Interviewer: Our target is the carrier domain of pyochelin synthetase PchF from Pseudomonas aeruginosa: APADELENALLALWREVLDNPSLGVEQDFFGAGGDSLLIAQLIARLRERLESARRHPFDRLLRWALSQPTPRGLAERLRSAP

The starting nanobody, numbered sequentially along its chain, is: QVQLVESGGGLVQAGGSLRLSCAASGRNLSIIPAGWFRQAPGKEREFVAVVKWSDGSTDYAHSVKGRFTISRDNAKNTVYLQMNSLKPEDTAVYYCAVAVRITEDTYELYWGQGTQVTVSS

This is the structural model for those sequences.
């Protein structure tokens, strides 16, 4: 279960982009059939939806997501960034 | 290695249409995901449209849905973006992108150089 609004928003995006409503907060994006183009789509949508994500450049968010490709992992990275 | 070349941009009046092309070399676009993003001056890159590898389905940004259509021509190894009912807010550099699997666990994202679209009121 998502721990906060940020994890919940990321989980919703995982489920939308991968078209799979059963995915959890620990689900690896690539393990669920994703690819780097779909992560780029996800990051663009995240920036549209969350002010806290808009604080970071698109390329930075993309690199973070590629290195920690789970809803919880990316959320942790976003929480720890200024 | 993938090289992507966008073309078809230009200046058009509001309400008009343009068709963008993205020609690939080095990889067959019919078997890899392809999409379009755009970046307006002073803004970050945003998603426009994608054709997915898994089933060939398409998805669009809300702001362009119903006006833009992504498609592929496998014989020409080219992906297209048909843009109808253009608005000044569609003004941007449009980028083609593809995802390429490098290893079983690693993907790369390749971008074209971009093509300018300018919509005047």
């Amino acid at each position: 279960a998502p721990a906060d609004e940020l994890e919940n928003a990321l989980l919703a995006l995982w489920r939308e982009v991968l078209d799979n409503p059963s995915l959890g907060v620990e689900q690896d994006f690539f393990g669920a059939g994703g690819d780097s183009l779909l992560i780029a789509q996800l990051i663009a949508r995240l920036r549209e939806r969350l002010e806290s994500a808009r604080r970071h450049p698109f390329d930075r968010l993309l690199r973070w997501a590629l290195s920690q490709p789970t809803p919880r992992g990316l959320a942790e990275r976003l929480r720890s960034a200024p | 290695q993938v090289q992507l070349v966008e073309s078809g941009g230009g200046l058009v009046q509001a309400g008009g249409s343009l068709r963008l092309s993205c020609a690939a070399s080095g990889r067959n676009l019919s078997i890899i995901p392809a999409g379009w993003f755009r970046q307006a001056p002073g803004k970050e890159r945003e998603f426009v449209a994608v054709v997915k590898w898994s089933d060939g389905s398409t998805d669009y940004a809300h702001s362009v849905k119903g006006r833009f259509t992504i498609s592929r021509d496998n014989a020409k190894n080219t992906v297209y973006l048909q843009m109808n009912s253009l608005k000044p807010e569609d003004t941007a550099v449009y980028y083609c992108a593809v995802a390429v699997r490098i290893t079983e666990d690693t993907y790369e994202l390749y971008w074209g150089q971009g093509t300018q679209v300018t919509v005047s009121s």

How does it sit?

Designer: It covers the target's loop residue D35 and nearby helices. CDR1 and CDR3 meet target D35, CDR3 also reaches S36 and L37, and CDR2 contacts L37, L38, Q41 and R45. The framework extends to target R47 and F58. Every structure and every gain, loss or tie here is computed, not measured.

Interviewer: The first variant combines A34W, K52M, Y107F and E108V. Binder A34 grazes target L37, K52 contacts V17 and L38, Y107 rests on F30 and D35, and E108's backbone hydrogen-bonds to S36. Should I expect a boost in binding?

Designer: No, expect a steep decline. No reliable pose emerges, so no single edit can be blamed.

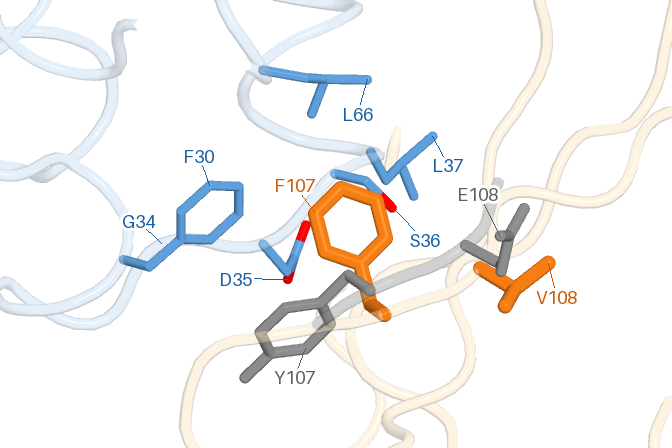
Y107F and E108V overlaid on the earlier pose near target F30, D35 and S36, with old side chains gray, new ones orange and target residues blue. Dashes in these pictures mark polar contacts in a single prediction; the text follows the consensus of the predictions, so the two can differ.

Interviewer: Do N28D, A99L, E104P and T106D give the target a stronger partner? Of these, only A99, in CDR3, has steady contacts, with target D35 and L37.

Designer: No, a much weaker one is predicted, with no convincing pose. Leucine may crowd the interface, but it isn't isolated here.

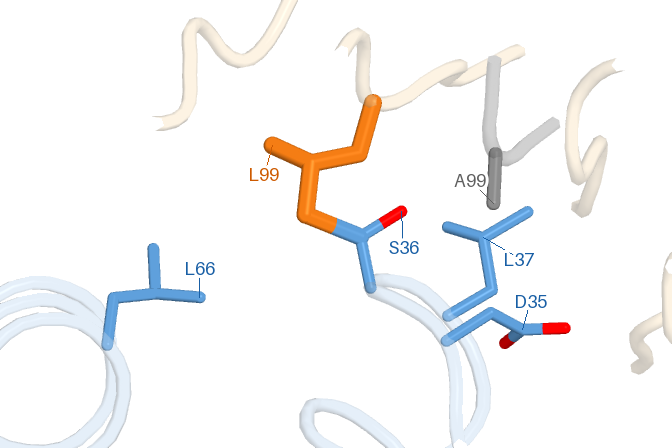
A99L beside target D35, S36 and L37.

Interviewer: Say what A99S, at that same spot against target D35 and L37, does to the interaction.

Designer: It tightens the predicted interaction. Serine keeps those contacts and hydrogen-bonds to target S36, including its backbone, although binder K52 loses its bond to target V17. A hydroxyl probably adds polar pairing with little bulk. This becomes the parent, the design that later edits build on.

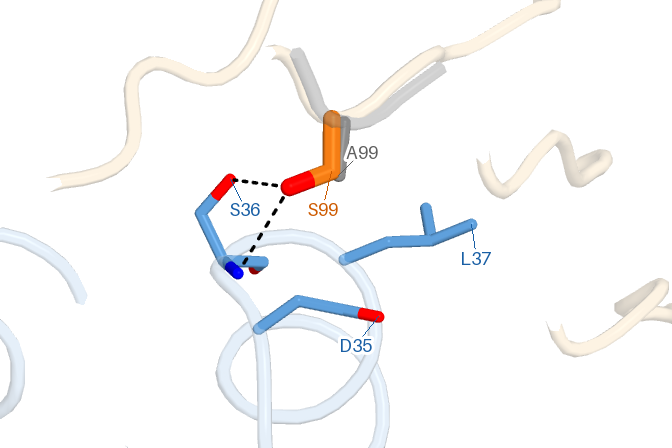
A99S with target D35, S36 and L37.

Interviewer: In CDR2, D59 hydrogen-bonds to target Q41 and forms a salt bridge with target R45. Could D59G boost affinity?

Designer: No, it likely reduces it. Glycine has no side chain to reach either residue, and losing those polar links plausibly explains the drop.

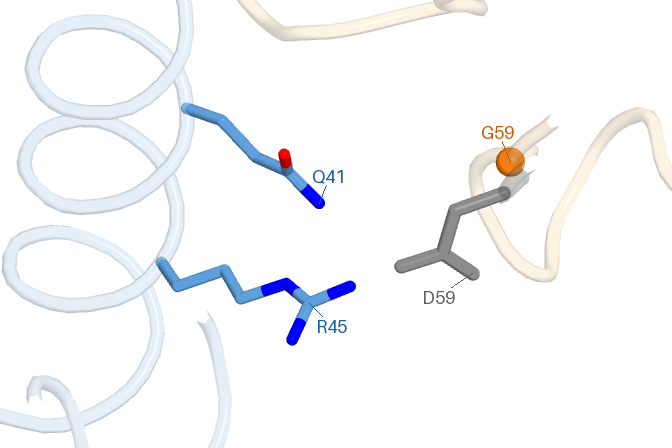
D59G with target Q41 and R45.

Interviewer: Binder G35, in CDR1, only brushes target L37. Should I expect G35P to help?

Designer: No, expect a sharp fall, with no dependable pose. So light a contact doesn't explain that, but proline may distort the nanobody's backbone.

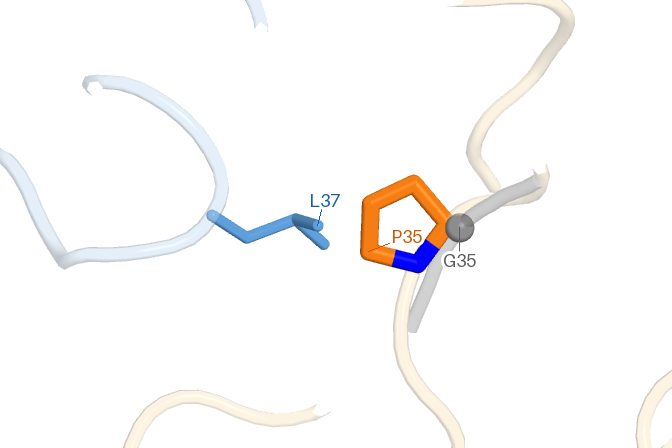
G35P overlaid on the parent's pose near target L37.

Interviewer: S99 lies against target D35, S36 and L37 and hydrogen-bonds to S36. Could you check whether S99N makes a stronger partner?

Designer: It makes a far weaker one in the prediction, and the pose becomes uncertain. Asparagine can hydrogen-bond too, so its greater size is the likely problem.

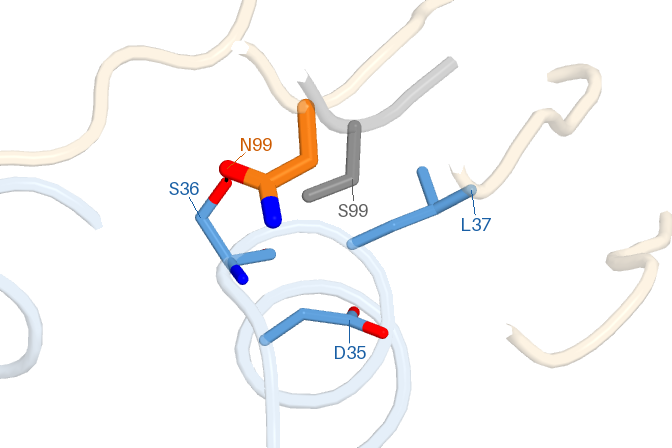
S99N beside target D35, S36 and L37.

Interviewer: Say what W53D, A97T, S99E and D105K do together. W53 and D105 lack steady contacts, A97 skims target L37, and S99 bonds to target S36.

Designer: They greatly loosen the modelled interaction, leaving no trustworthy pose. Glutamate would bring bulk and negative charge near target D35, though the other edits may contribute.

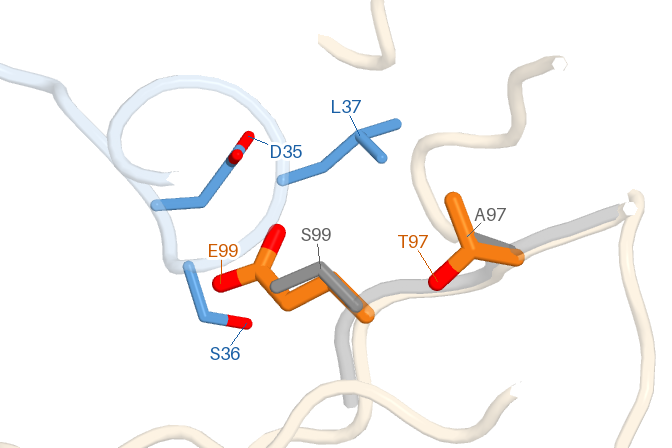
S99E and A97T overlaid on the parent's pose near target D35, S36 and L37.

Interviewer: P33, in CDR1, rests against target D35. Could P33S strengthen binding?

Designer: Yes, it likely does. Serine hydrogen-bonds to target D35, which proline cannot do, while binder I32 settles against D35 and framework E44 gains a salt bridge to target R47. Giving the carboxylate a donor probably helps. The parent now carries A99S and P33S.

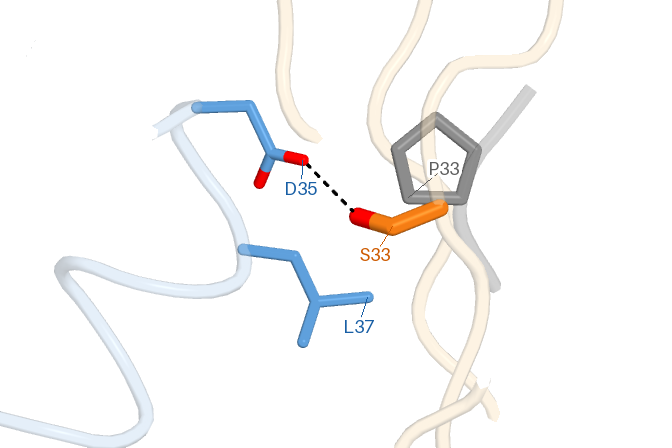
P33S with target D35 and L37.

Interviewer: Should I expect a boost from S33P, G35A, S99R and L109V? S33 bonds to target D35, G35 grazes L37, S99 bonds to S36, and L109 sits against S36 and L37.

Designer: No, expect a large decline and no credible pose. Removing both serines' hydroxyls may contribute, but the effects can't be separated.

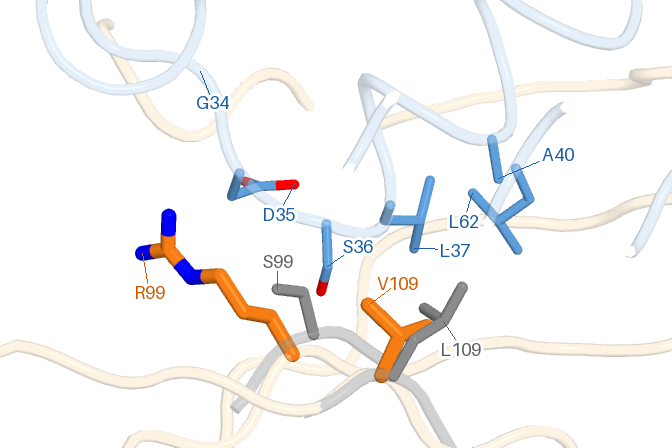
S99R and L109V overlaid on the parent's pose near target D35, S36 and L37.

Interviewer: Do I32D, A34G, D59H and E108D make a stronger partner? I32 touches target D35, A34 brushes L37, D59 pairs with Q41 and R45, and E108 skims S36.

Designer: No, a roughly equivalent one is predicted, so the parent stays. H59 hydrogen-bonds to target R45 but gives up the salt bridge and the Q41 bond. D32 puts like charge beside target D35, while D108's backbone bonds to target S36. Gains and losses may cancel.

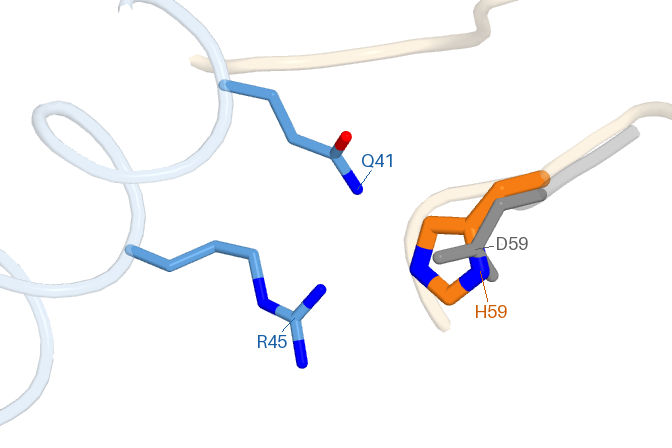
D59H with target Q41 and R45.

Interviewer: Say what V50F, V98M, S99H and Y107V do. V50 meets target L37 and L38, V98 grazes L37, S99 bonds to S36, and Y107 lies on F30 and D35.

Designer: They loosen the computed interaction severely, and no firm pose remains. Three side chains grow around target L37, so crowding is plausible.

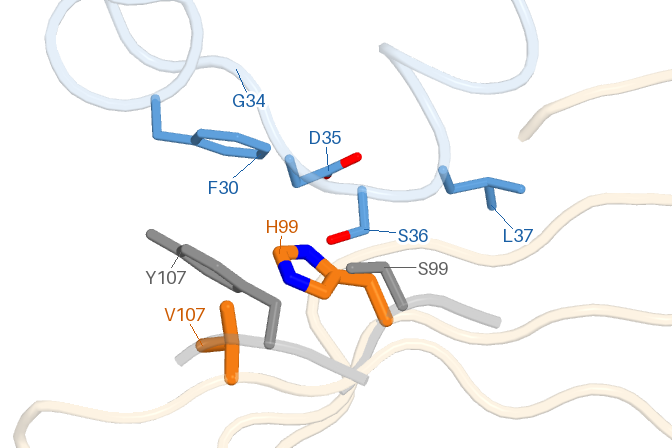
S99H and Y107V near target F30, D35, S36 and L37.

Interviewer: L109, in CDR3, nestles against target S36 and L37. Could L109R boost affinity?

Designer: No, it likely cuts affinity drastically, with no reliable pose. A long, charged side chain probably suits the nonpolar surface of target L37 poorly.

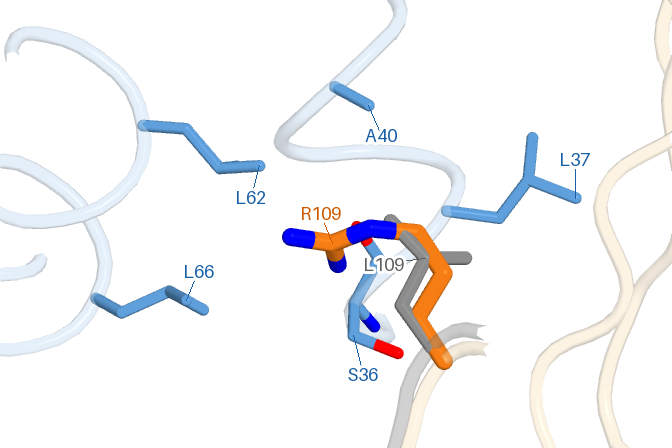
L109R overlaid on the parent's pose near target S36, L37 and A40.

Interviewer: I32, in CDR1, leans on target D35. Should I expect I32S to improve binding?

Designer: Yes, a boost is likely. Serine keeps the contact and adds a hydrogen bond to target D35. A donor seems to suit that acid better than a hydrocarbon or the aspartate seen earlier. I32S joins the parent.

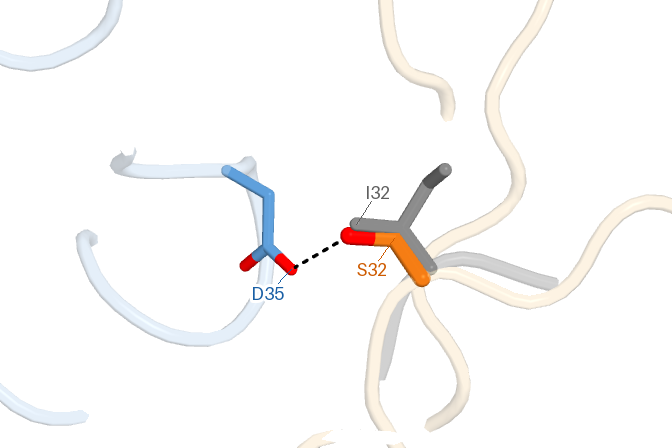
I32S with target D35.

Interviewer: Do A34M, D105N, T106V and Y107F give the target a stronger partner? A34 brushes target L37, D105 and T106 make no steady contact, and Y107 covers F30 and D35.

Designer: Yes, a stronger one is predicted, and all four carry forward. N105 reaches target F30, and F107 contacts F30, D35 and S36. M34 still only grazes target L37, and V106 stays clear. Fuller packing around target F30 may help, but no edit can take sole credit.

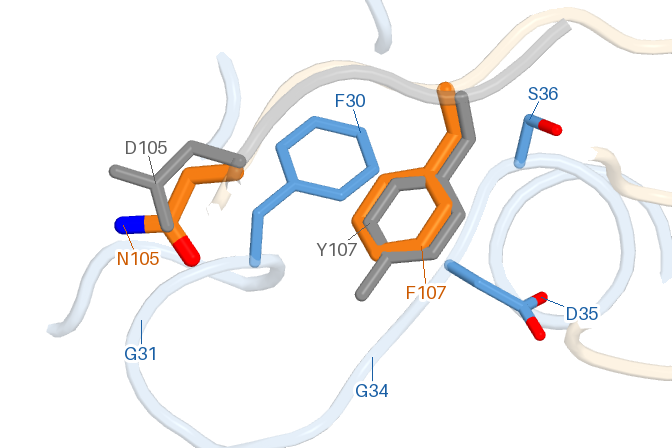
Y107F and D105N with target F30, D35 and S36.

Interviewer: Say what K52I, S99N, N105I and L109Y do. K52 touches target L38, S99 bonds to S36, N105 meets F30, and L109 rests on S36 and L37.

Designer: They loosen the predicted interaction greatly, leaving the pose unresolved. S99N does similar harm alone in an earlier parent, so it may be enough here.

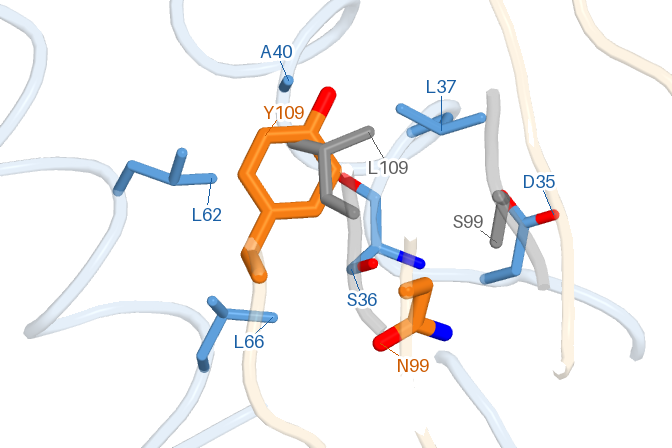
L109Y and S99N near target D35, S36 and L37.

Interviewer: F107, in CDR3, lies against target F30, D35 and S36. Could F107D boost binding?

Designer: No, binding likely stays about level, and the parent stands. Aspartate hydrogen-bonds to target S36 but leaves F30 and brings like charge near D35. Binder S99 loses its bonds to target S36, so the new bonds may merely replace old ones.

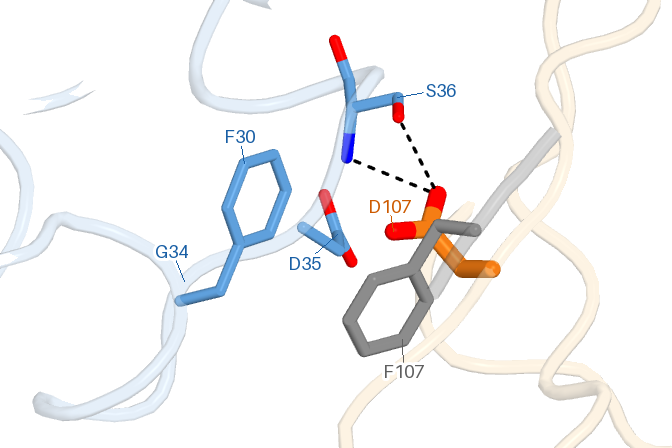
F107D with target F30, D35 and S36.

Interviewer: Which design comes out best?

Designer: The one carrying I32S, P33S, A34M, A99S, D105N, T106V and Y107F. It has a confident modelled interface and is predicted to bind far better than the start: QVQLVESGGGLVQAGGSLRLSCAASGRNLSISSMGWFRQAPGKEREFVAVVKWSDGSTDYAHSVKGRFTISRDNAKNTVYLQMNSLKPEDTAVYYCAVSVRITENVFELYWGQGTQVTVSS

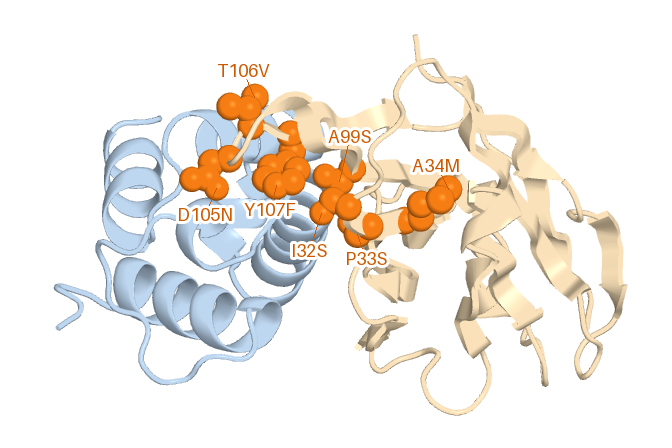
The final complex, with the target pale blue, the binder pale orange and side chains that differ from the start as orange spheres.

Interviewer: What does this target want from a binder?

Designer: The predictions favor small hydrogen-bond donors around target D35 and S36: serines at binder positions 32, 33 and 99. They favor nonpolar cover for target L37 from binder F37, V50 and L109, and a polar partner at 59, such as aspartate, for target Q41 and R45. Binder N105 and F107 cover target F30, though 107 also tolerates aspartate, and the framework holds target F58. They disfavor proline at 35, glycine at 59, arginine at 109 and anything larger than serine at 99, where asparagine is the one larger residue tested alone.